# Fitting a helical minibinder to a molybdopterin-binding domain protein

The chemical problem at this site is that oily side chains and charged ones lie close together, mostly on loops. A binder has to cover the nonpolar surface while accommodating acidic groups, a lysine and exposed backbone, all of which would otherwise interact with water. The target is an oxidoreductase molybdopterin-binding domain-containing protein from Mycobacteriaceae, and the binder is a helical miniprotein of 67 residues. All structures here, and all gains, losses and ties, are computed rather than measured.

Target sequence: MIVAWVFAVAALSGCSPEVTNLAAEVVTVHNAQVAPGQPIATAGKPVLSVYDGSDRTVFDLAGLEKLGTARSRLYEPYVKQNITFEGVPAQNLATYLALDRADRIDVVALDGLELTIGVGDLLDSKALFATRTDGQEIPIADGGPTRLVFPGDPLASDLNQWIWSLATVTILRA

Starting binder: MMTVEEAKKELKRIADEFDKDPKNADFDGLKKKVIDLRRNTDDSEVKIAALKLGRIIFFFENELAKQ

In silico complex, binder last:
Amino acid sequence: MIVAWVFAVAALSGCSPEVTNLAAEVVTVHNAQVAPGQPIATAGKPVLSVYDGSDRTVFDLAGLEKLGTARSRLYEPYVKQNITFEGVPAQNLATYLALDRADRIDVVALDGLELTIGVGDLLDSKALFATRTDGQEIPIADGGPTRLVFPGDPLASDLNQWIWSLATVTILRA
Amino acid sequence: MMTVEEAKKELKRIADEFDKDPKNADFDGLKKKVIDLRRNTDDSEVKIAALKLGRIIFFFENELAKQ
């Protein structure tokens, strides 16, 4: 359509759209089963390693999910399909580690991708550290064992932040 | 299940197809071939290389869409 039509639609809206209110619904599945900072024994296959100063926690699936889980049905931008993700909300990880909005995380994927993400952005986006798709554990072939997915903005619209095969999170305290 | 040699050849074929003309690549088709390759190999090194190739194709698709 012509450029004039696009301008007319924008002018007729009368208000700027509220970007921050576009989050998909997030539904609690399991409440947290551990207190903040409580040690979690891990005996299974690692699915995520978290570094916080000199502290290192290697989560297996059961251990990671003890932080509490939620589900959200999201449009997954790589396969361009709606998928129900279940995983640990960024809020639950932040509570467990006593993170501040000013803190950052450095994330590393199995394929070597490394990104730095603000905790405030993770919380605002309602980010999930996803451990399941459509009720099933995520094999490496499908971008598991852990993924970072975003029900809402600002990160949902930043498609390069949708990280599959997440391996390591390093806490960068402000 | 593919052998490691067959999987490496397929990985190269997908990469070469993308590299011929990335601006006009069949992004959805190539990404599907990468997923199929990951599902048809047991070798972890090939799986990780395929995850990386899929990410390269995806990032290029995303950057092109911004133009």
């Amino acid at each position: 359509m012509i450029v004039a039509w696009v301008f007319a639609v924008a002018a007729l809206s009368g208000c700027s759209p509220e970007v921050t209110n576009l989050a998909a619904e997030v539904v609690t599945v399991h409440n947290a089963q551990v207190a903040p900072g409580q040690p979690i024994a891990t005996a299974g296959k690692p699915v995520l390693s978290v570094y916080d100063g000199s502290d290192r926690t290697v989560f297996d699936l059961a251990g990671l999910e003890k932080l509490g889980t939620a589900r959200s049905r999201l449009y997954e931008p790589y396969v361009k399909q709606n998928i129900t993700f279940e995983g640990v909300p960024a809020q639950n990880l932040a509570t467990y580690l006593a993170l501040d909005r000013a803190d950052r995380i450095d994330v590393v994927a199995l394929d070597g991708l490394e990104l730095t993400i603000g905790v405030g952005d993770l919380l605002d986006s309602k980010a999930l550290f996803a451990t399941r798709t459509d009720g099933q554990e995520i094999p490496i072939a499908d971008g598991g064992p852990t993924r970072l997915v975003f029900p809402g903005d600002p990160l949902a619209s930043d498609l390069n932040q949708w990280i599959w095969s997440l391996a390591t999170v390093t806490i960068l305290r402000a | 299940m593919m052998t490691v040699e067959e999987a490496k050849k397929e990985l190269k074929r997908i990469a070469d197809e993308f590299d011929k003309d990335p601006k006009n690549a069949d992004f959805d088709g190539l990404k599907k071939k990468v997923i199929d390759l990951r599902r048809n190999t047991d070798d972890s090194e090939v799986k990780i290389a395929a995850l990386k190739l899929g990410r390269i194709i995806f990032f290029f698709e995303n950057e092109l869409a911004k133009q």

The binder meets the target with its second and third helices. Helix 2 reaches the target's Tyr78, Lys80, Ala141 and Asp142, while helix 3 lies across a surface that includes Asp111, Leu113, Leu159, Asn160 and Trp164. Each variant carries one mutation in the binder and is compared with the parent, meaning the best design up to that point.

## Helix 3 beside the target's Asn160

The phenylalanine 59 to lysine variant is set against the parent, and its predicted binding is inferior. In the parent, the ring rests against the target's Leu113 and Asn160. With lysine there is no reliable model of the complex, so the explanation is an inference: a flexible, charged chain is probably a poor substitute for a flat nonpolar face next to a leucine.

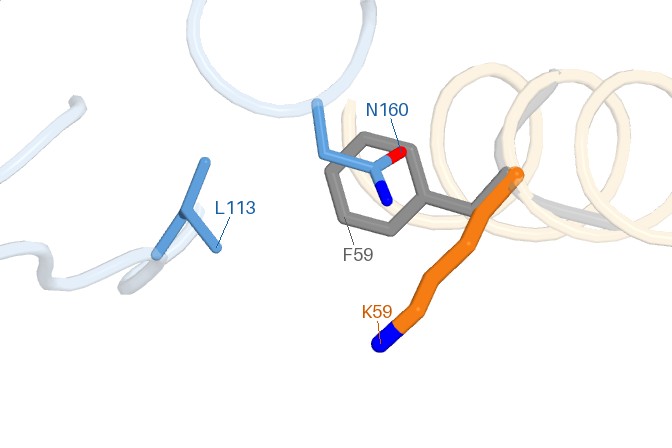
Phenylalanine 59 to lysine, with the old side chain in gray, the new one in orange, and the target's Leu113 and Asn160 in blue. These views use one predicted model apiece and draw its polar contacts as dashes; only those that persist from model to model count as bonds in the text.

Changing asparagine 62 to glutamine makes the binder's modelled hold much looser. Asn62 touches the target's Leu159 and hydrogen bonds to its Asn160. Glutamine offers the same amide one methylene farther out, which may overshoot that partner, although the variant's placement is too uncertain to confirm this.

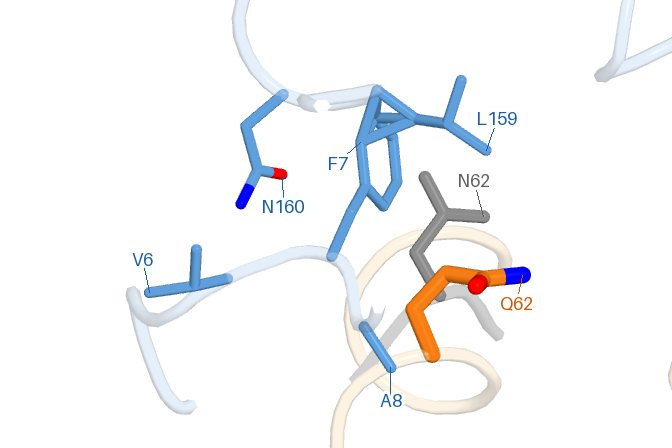
Asparagine 62 to glutamine, with target residues including Leu159 and Asn160.

## Around the target's Ile140 loop

Lysine 47 to leucine versus the parent: the predicted advantage goes to the variant. Lys47, on helix 3, has no lasting contact with the target, whereas leucine settles against the target's Ile140. Bringing these branched hydrocarbons together shields both from water, a plausible source of the gain. Leu47 is carried forward.

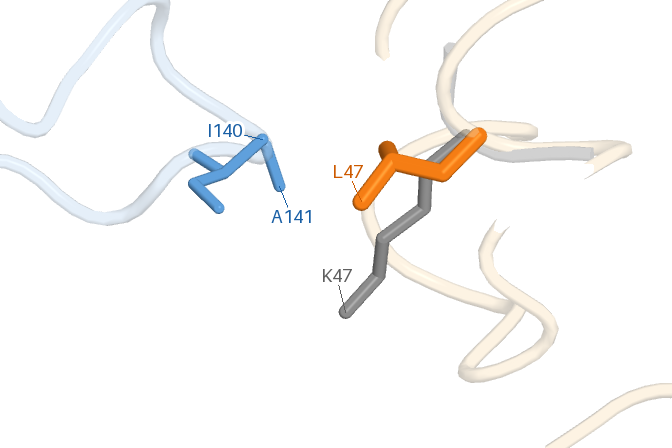
Lysine 47 to leucine near the target's Ile140 and Ala141, with the old binder laid onto the new pose.

Alanine 50 to glycine likely favors complex formation, according to the prediction. Neither residue at this helix 3 position makes steady contact with the target, so the contacts do not explain the result. Glycine usually costs helix stability, which makes this a poor basis for a general rule. Gly50 joins Leu47 in the parent.

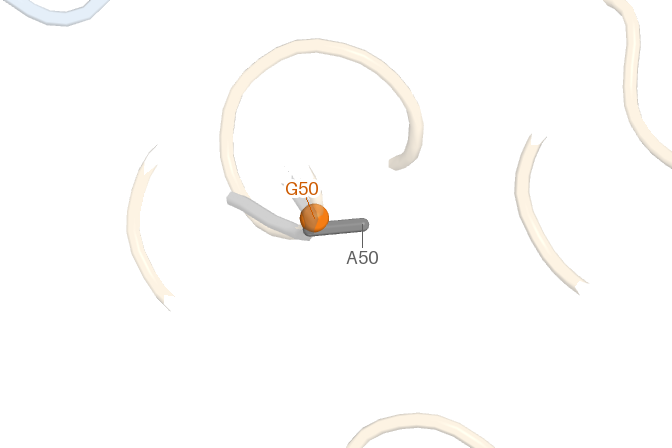
Alanine 50 to glycine, with no target residue close enough to be drawn.

Set against that parent, the arginine 38 to methionine variant shows superior computed binding. Arg38, on helix 2, lies against the target's Ala141 and hydrogen bonds to its backbone. Methionine gives up the hydrogen bond but covers both Ala141 and Ile140, and the binder's Leu51 now meets the target's Ile140 and Ser165. A more continuous nonpolar patch seems to outweigh the lost polar contact. Met38 is kept as well.

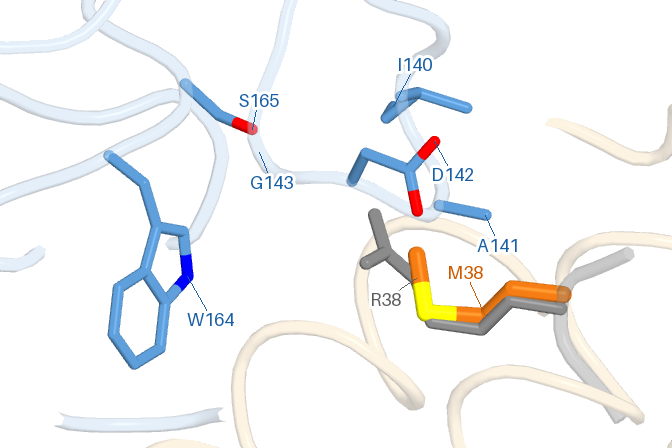
Arginine 38 to methionine, with the target's Ile140 to Gly143, Trp164 and Ser165.

With arginine 39 changed to glutamate, the expected hold on the target is looser. Arg39 extends from helix 2 to form a salt bridge with the target's Asp142. Glutamate puts a negative charge beside that same carboxylate, presumably turning attraction into repulsion.

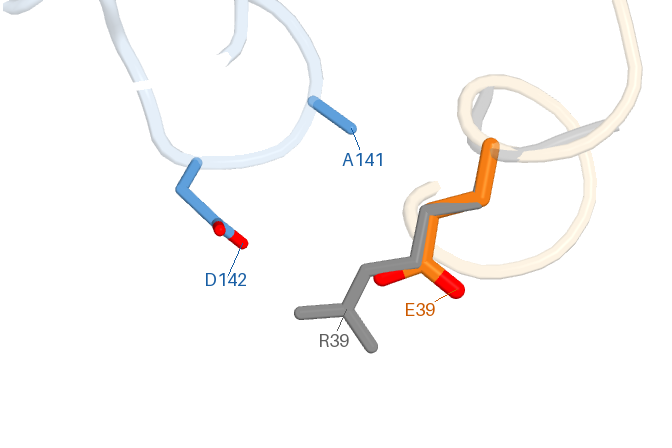
Arginine 39 to glutamate beside the target's Ala141 and Asp142.

## The aromatic patch and the charges around it

Phenylalanine 58 to tyrosine versus the parent is a tie in predicted binding. Phe58, on helix 3, nestles among the target's Pro77, Tyr78, Leu159 and Trp164. Tyrosine retains these contacts and adds a hydrogen bond to the backbone of Leu159. That bond may only repay the cost of taking the hydroxyl out of water. The parent keeps phenylalanine.

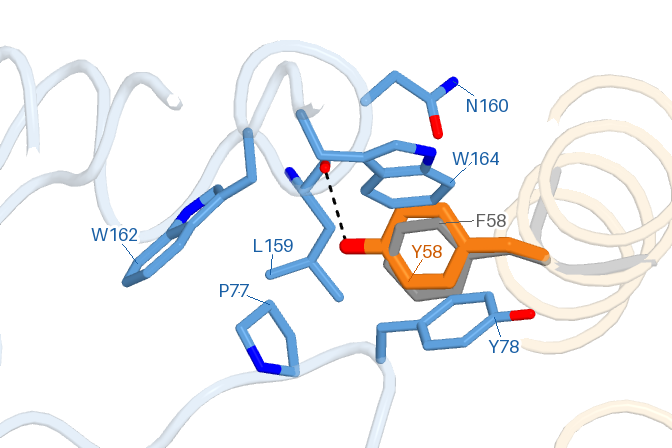
Phenylalanine 58 to tyrosine among target residues including Pro77, Tyr78, Leu159 and Trp164.

Arginine 39 to glutamine is predicted to disfavor complex formation strongly. The salt bridge with the target's Asp142 becomes a hydrogen bond, and the glutamine also leans on the target's Ala141. Together with the glutamate result, this suggests that the position benefits from a positive charge. The contacts do not explain why the neutral replacement suffers more than the acidic one.

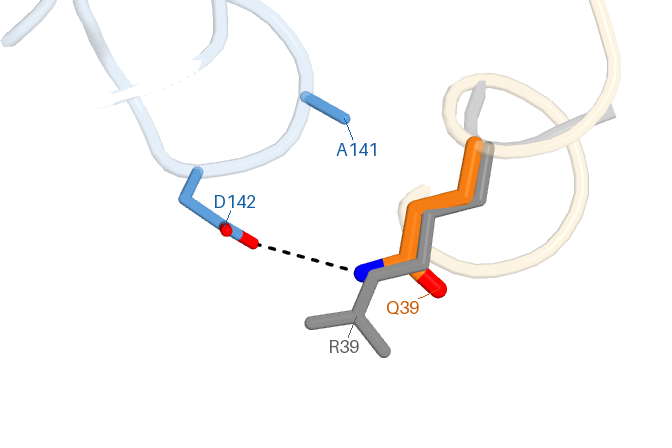
Arginine 39 to glutamine near the target's Ala141 and Asp142, with the old binder laid onto the new pose.

The aspartate 28 to serine variant, compared with the parent, has far inferior modelled binding. Asp28 on helix 2 lies against the target's Lys80 and forms a salt bridge with it. Serine is shorter and uncharged, and holds no steady contact with the target. Losing the ion pair is the likely cost.

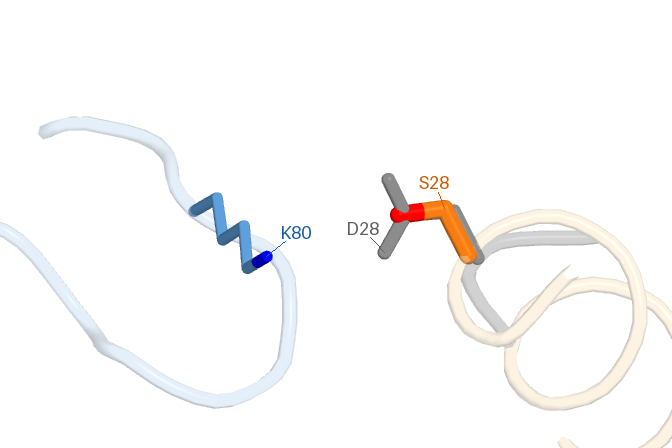
Aspartate 28 to serine, with the target's Lys80.

Mutating phenylalanine 58 to leucine greatly loosens the predicted hold. Leucine still reaches the target's Tyr78 and Trp164, but the contacts with Pro77 and Leu159 disappear. Hydrophobicity alone appears insufficient here: the rings of phenylalanine and tyrosine span a patch that the smaller side chain only partly covers.

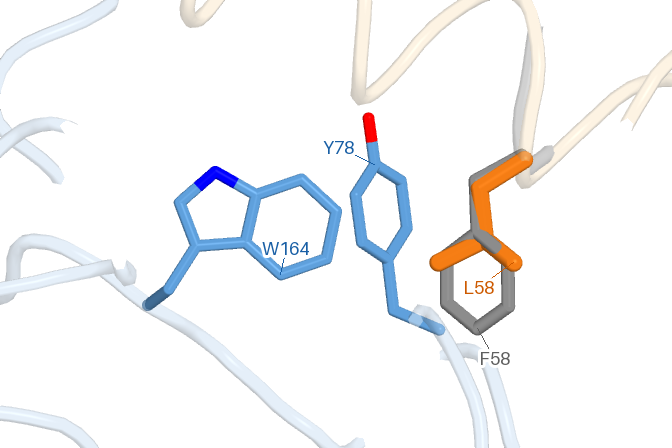
Phenylalanine 58 to leucine beside the target's Tyr78 and Trp164, with the old binder laid onto the new pose.

## Along the binding face of helix 3

Leucine 51 to tyrosine versus the parent: a large computed advantage to the parent. Leu51 fits against the target's Asp111, Ile140 and Ser165. Tyrosine keeps those neighbors, reaches Gly143 and Trp164, and hydrogen bonds to Ser165 and to the backbone of Ile140 and Gly143.

However, the binder shifts on the target, so that its Met38 loses the target's Ile140 and its Phe58 loses the target's Leu159. The bulky ring probably gains its local contacts at the expense of the overall fit, which is why it pays to inspect the whole interface after a mutation.

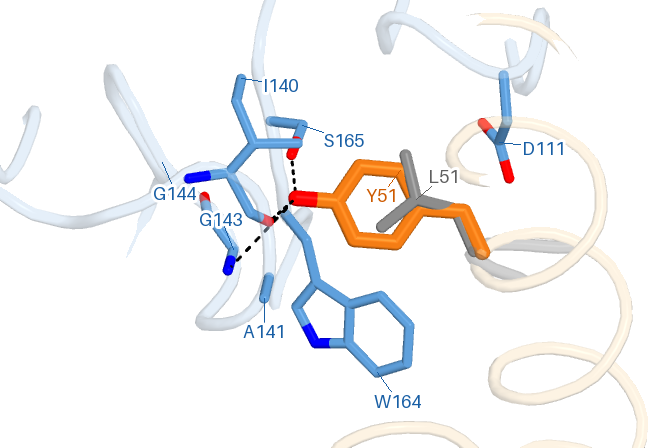
Leucine 51 to tyrosine, with the old binder laid onto the new pose and target residues including Asp111, Ile140, Gly143, Trp164 and Ser165.

Arginine 55 to tyrosine is expected to work heavily against complex formation. Arg55 forms a salt bridge with the target's Asp111 while lying against its Leu113 and Trp164. The variant cannot be placed on the target with confidence. A rigid, neutral ring could in principle cover nonpolar surface, but it cannot supply the charge.

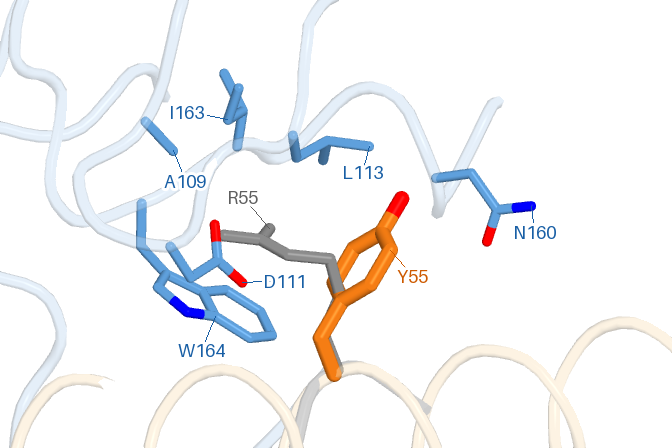
Arginine 55 to tyrosine, with the variant laid onto the parent's pose near the target's Asp111, Leu113 and Trp164.

When the glutamate 61 to aspartate variant is set against the parent, its predicted binding is far inferior. Glu61 forms a salt bridge with the target's Lys80, the lysine that the binder's Asp28 also engages. Aspartate has the same charge but is one methylene shorter and only grazes Lys80. Reach therefore seems to matter along with charge.

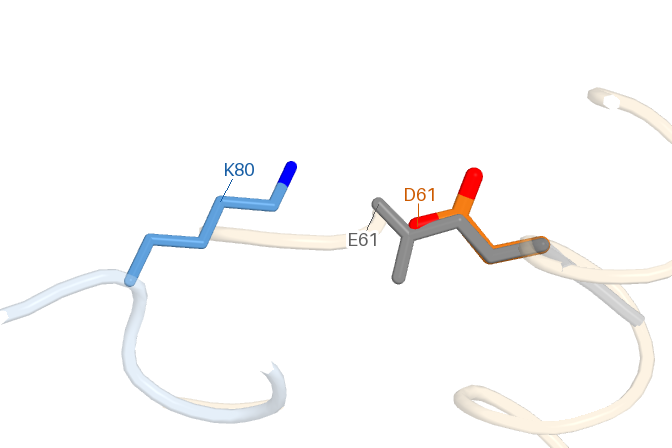
Glutamate 61 to aspartate beside the target's Lys80, with the old binder laid onto the new pose.

Changing phenylalanine 58 to glutamate leaves a much looser computed hold. No dependable bound arrangement emerges, so the new contacts are unknown. In the parent's geometry, a carboxylate would sit among the target's Pro77, Tyr78, Leu159 and Trp164, where it would probably shed water with little compensation and fail to replace the ring's broad contact.

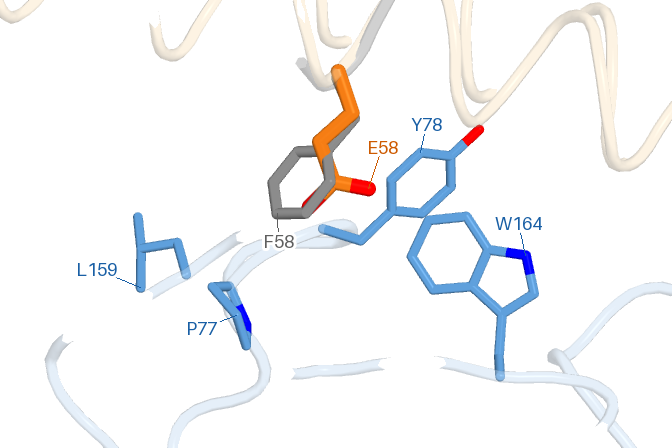
Phenylalanine 58 to glutamate, with the variant laid onto the parent's pose among the target's Pro77, Tyr78, Leu159 and Trp164.

Between asparagine 62 to serine and the parent, the modelled advantage lies with the parent. Serine hardly reaches the target's Leu159 and loses the hydrogen bond to its Asn160. Since both the shorter serine and the longer glutamine lose ground, asparagine appears to hold its polar group at a suitable distance.

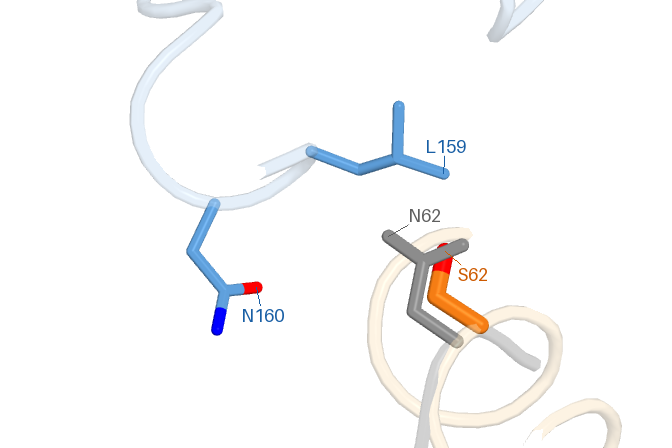
Asparagine 62 to serine, with the target's Leu159 and Asn160.

## Around the target's Asp111

Arginine 55 to leucine likely disfavors complex formation, and by a large predicted margin. Leucine might suit the target's Leu113 and Trp164, but it cannot pair with Asp111 as arginine does. As with tyrosine here, the binder's position is left uncertain, so the missing salt bridge is a suspected cause only.

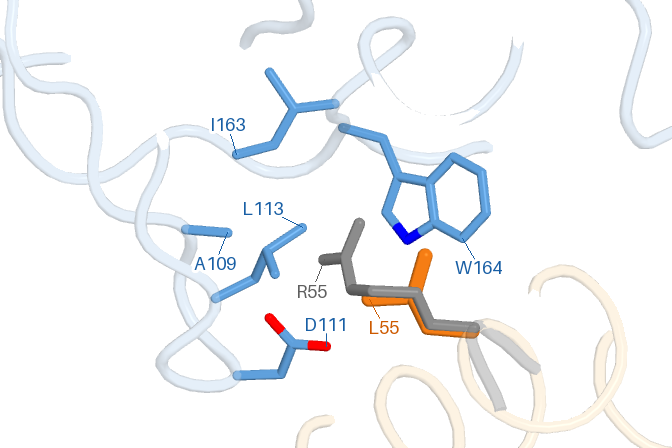
Arginine 55 to leucine, with the variant laid onto the parent's pose near the target's Asp111, Leu113 and Trp164.

The arginine 55 to lysine variant is weighed against the parent, and its computed binding is inferior. Lysine preserves the salt bridge with the target's Asp111 and still lies against Leu113 and Trp164, which fits a milder loss than with either neutral replacement. The contacts do not account for the remaining gap, though arginine's flat guanidinium group may suit the carboxylate and nearby ring better than a compact ammonium group.

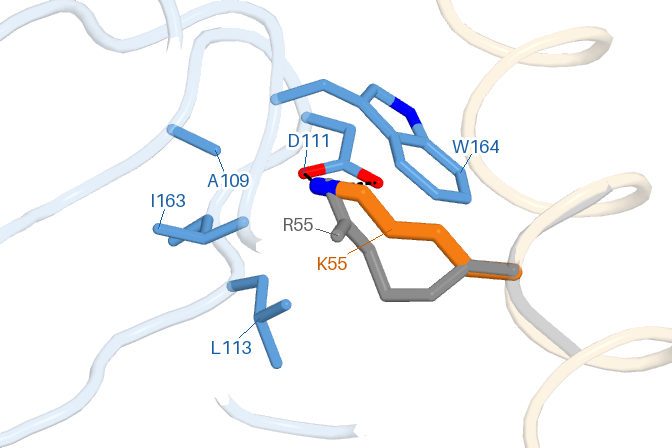
Arginine 55 to lysine, with the target's Ala109, Asp111, Leu113, Ile163 and Trp164.

With lysine 52 changed to asparagine, the predicted hold is looser. Lys52, on helix 3, rests against the target's Asp111, whereas the shorter asparagine only brushes it. The parent shows no salt bridge here, so the loss may reflect reduced contact, less positive charge near the aspartate, or both.

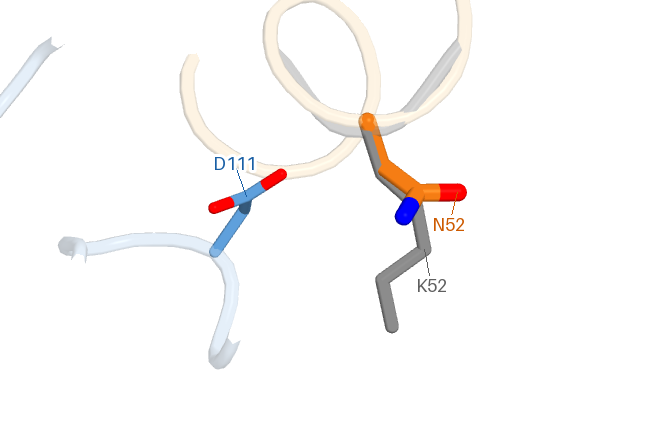
Lysine 52 to asparagine beside the target's Asp111.

## The whole interface

The best design overall combines lysine 47 to leucine, alanine 50 to glycine and arginine 38 to methionine. It is predicted to bind far better than the starting design, and its interface is modelled with confidence.

Final binder: MMTVEEAKKELKRIADEFDKDPKNADFDGLKKKVIDLMRNTDDSEVLIAGLKLGRIIFFFENELAKQ

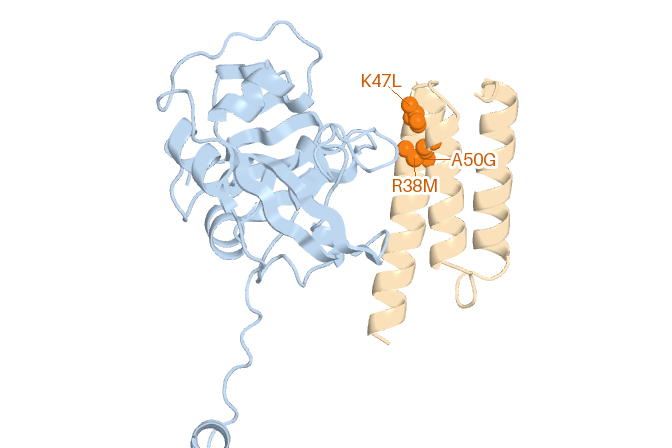
The whole final complex, with the target in pale blue, the binder in pale orange, and side chains that differ from the start as orange spheres.

The predictions favor a binder that covers two nonpolar areas. One takes an aromatic ring at binder position 58, either phenylalanine or tyrosine, across the target's Pro77, Tyr78, Leu159 and Trp164, with the binder's Phe59 alongside on the target's Leu113. The other, around the target's Ile140, takes medium-sized hydrophobic side chains: Met38, Leu47 and Leu51. Glycine is favored over alanine at binder position 50, for reasons the contacts leave open.

The favored polar residues match their partners in both charge and length. The binder's Asp28 and Glu61 pair with the target's Lys80, Arg39 pairs with the target's Asp142, and Arg55 pairs with the target's Asp111, with the binder's Lys52 close by. Asn62 supplies an amide for the target's Asn160. The predictions argue against neutralizing or reversing these charges, changing the reach of polar side chains, putting charge at positions 58 or 59, shrinking the ring at 58 to leucine, or crowding position 51 with a bulky ring, even one that adds hydrogen bonds.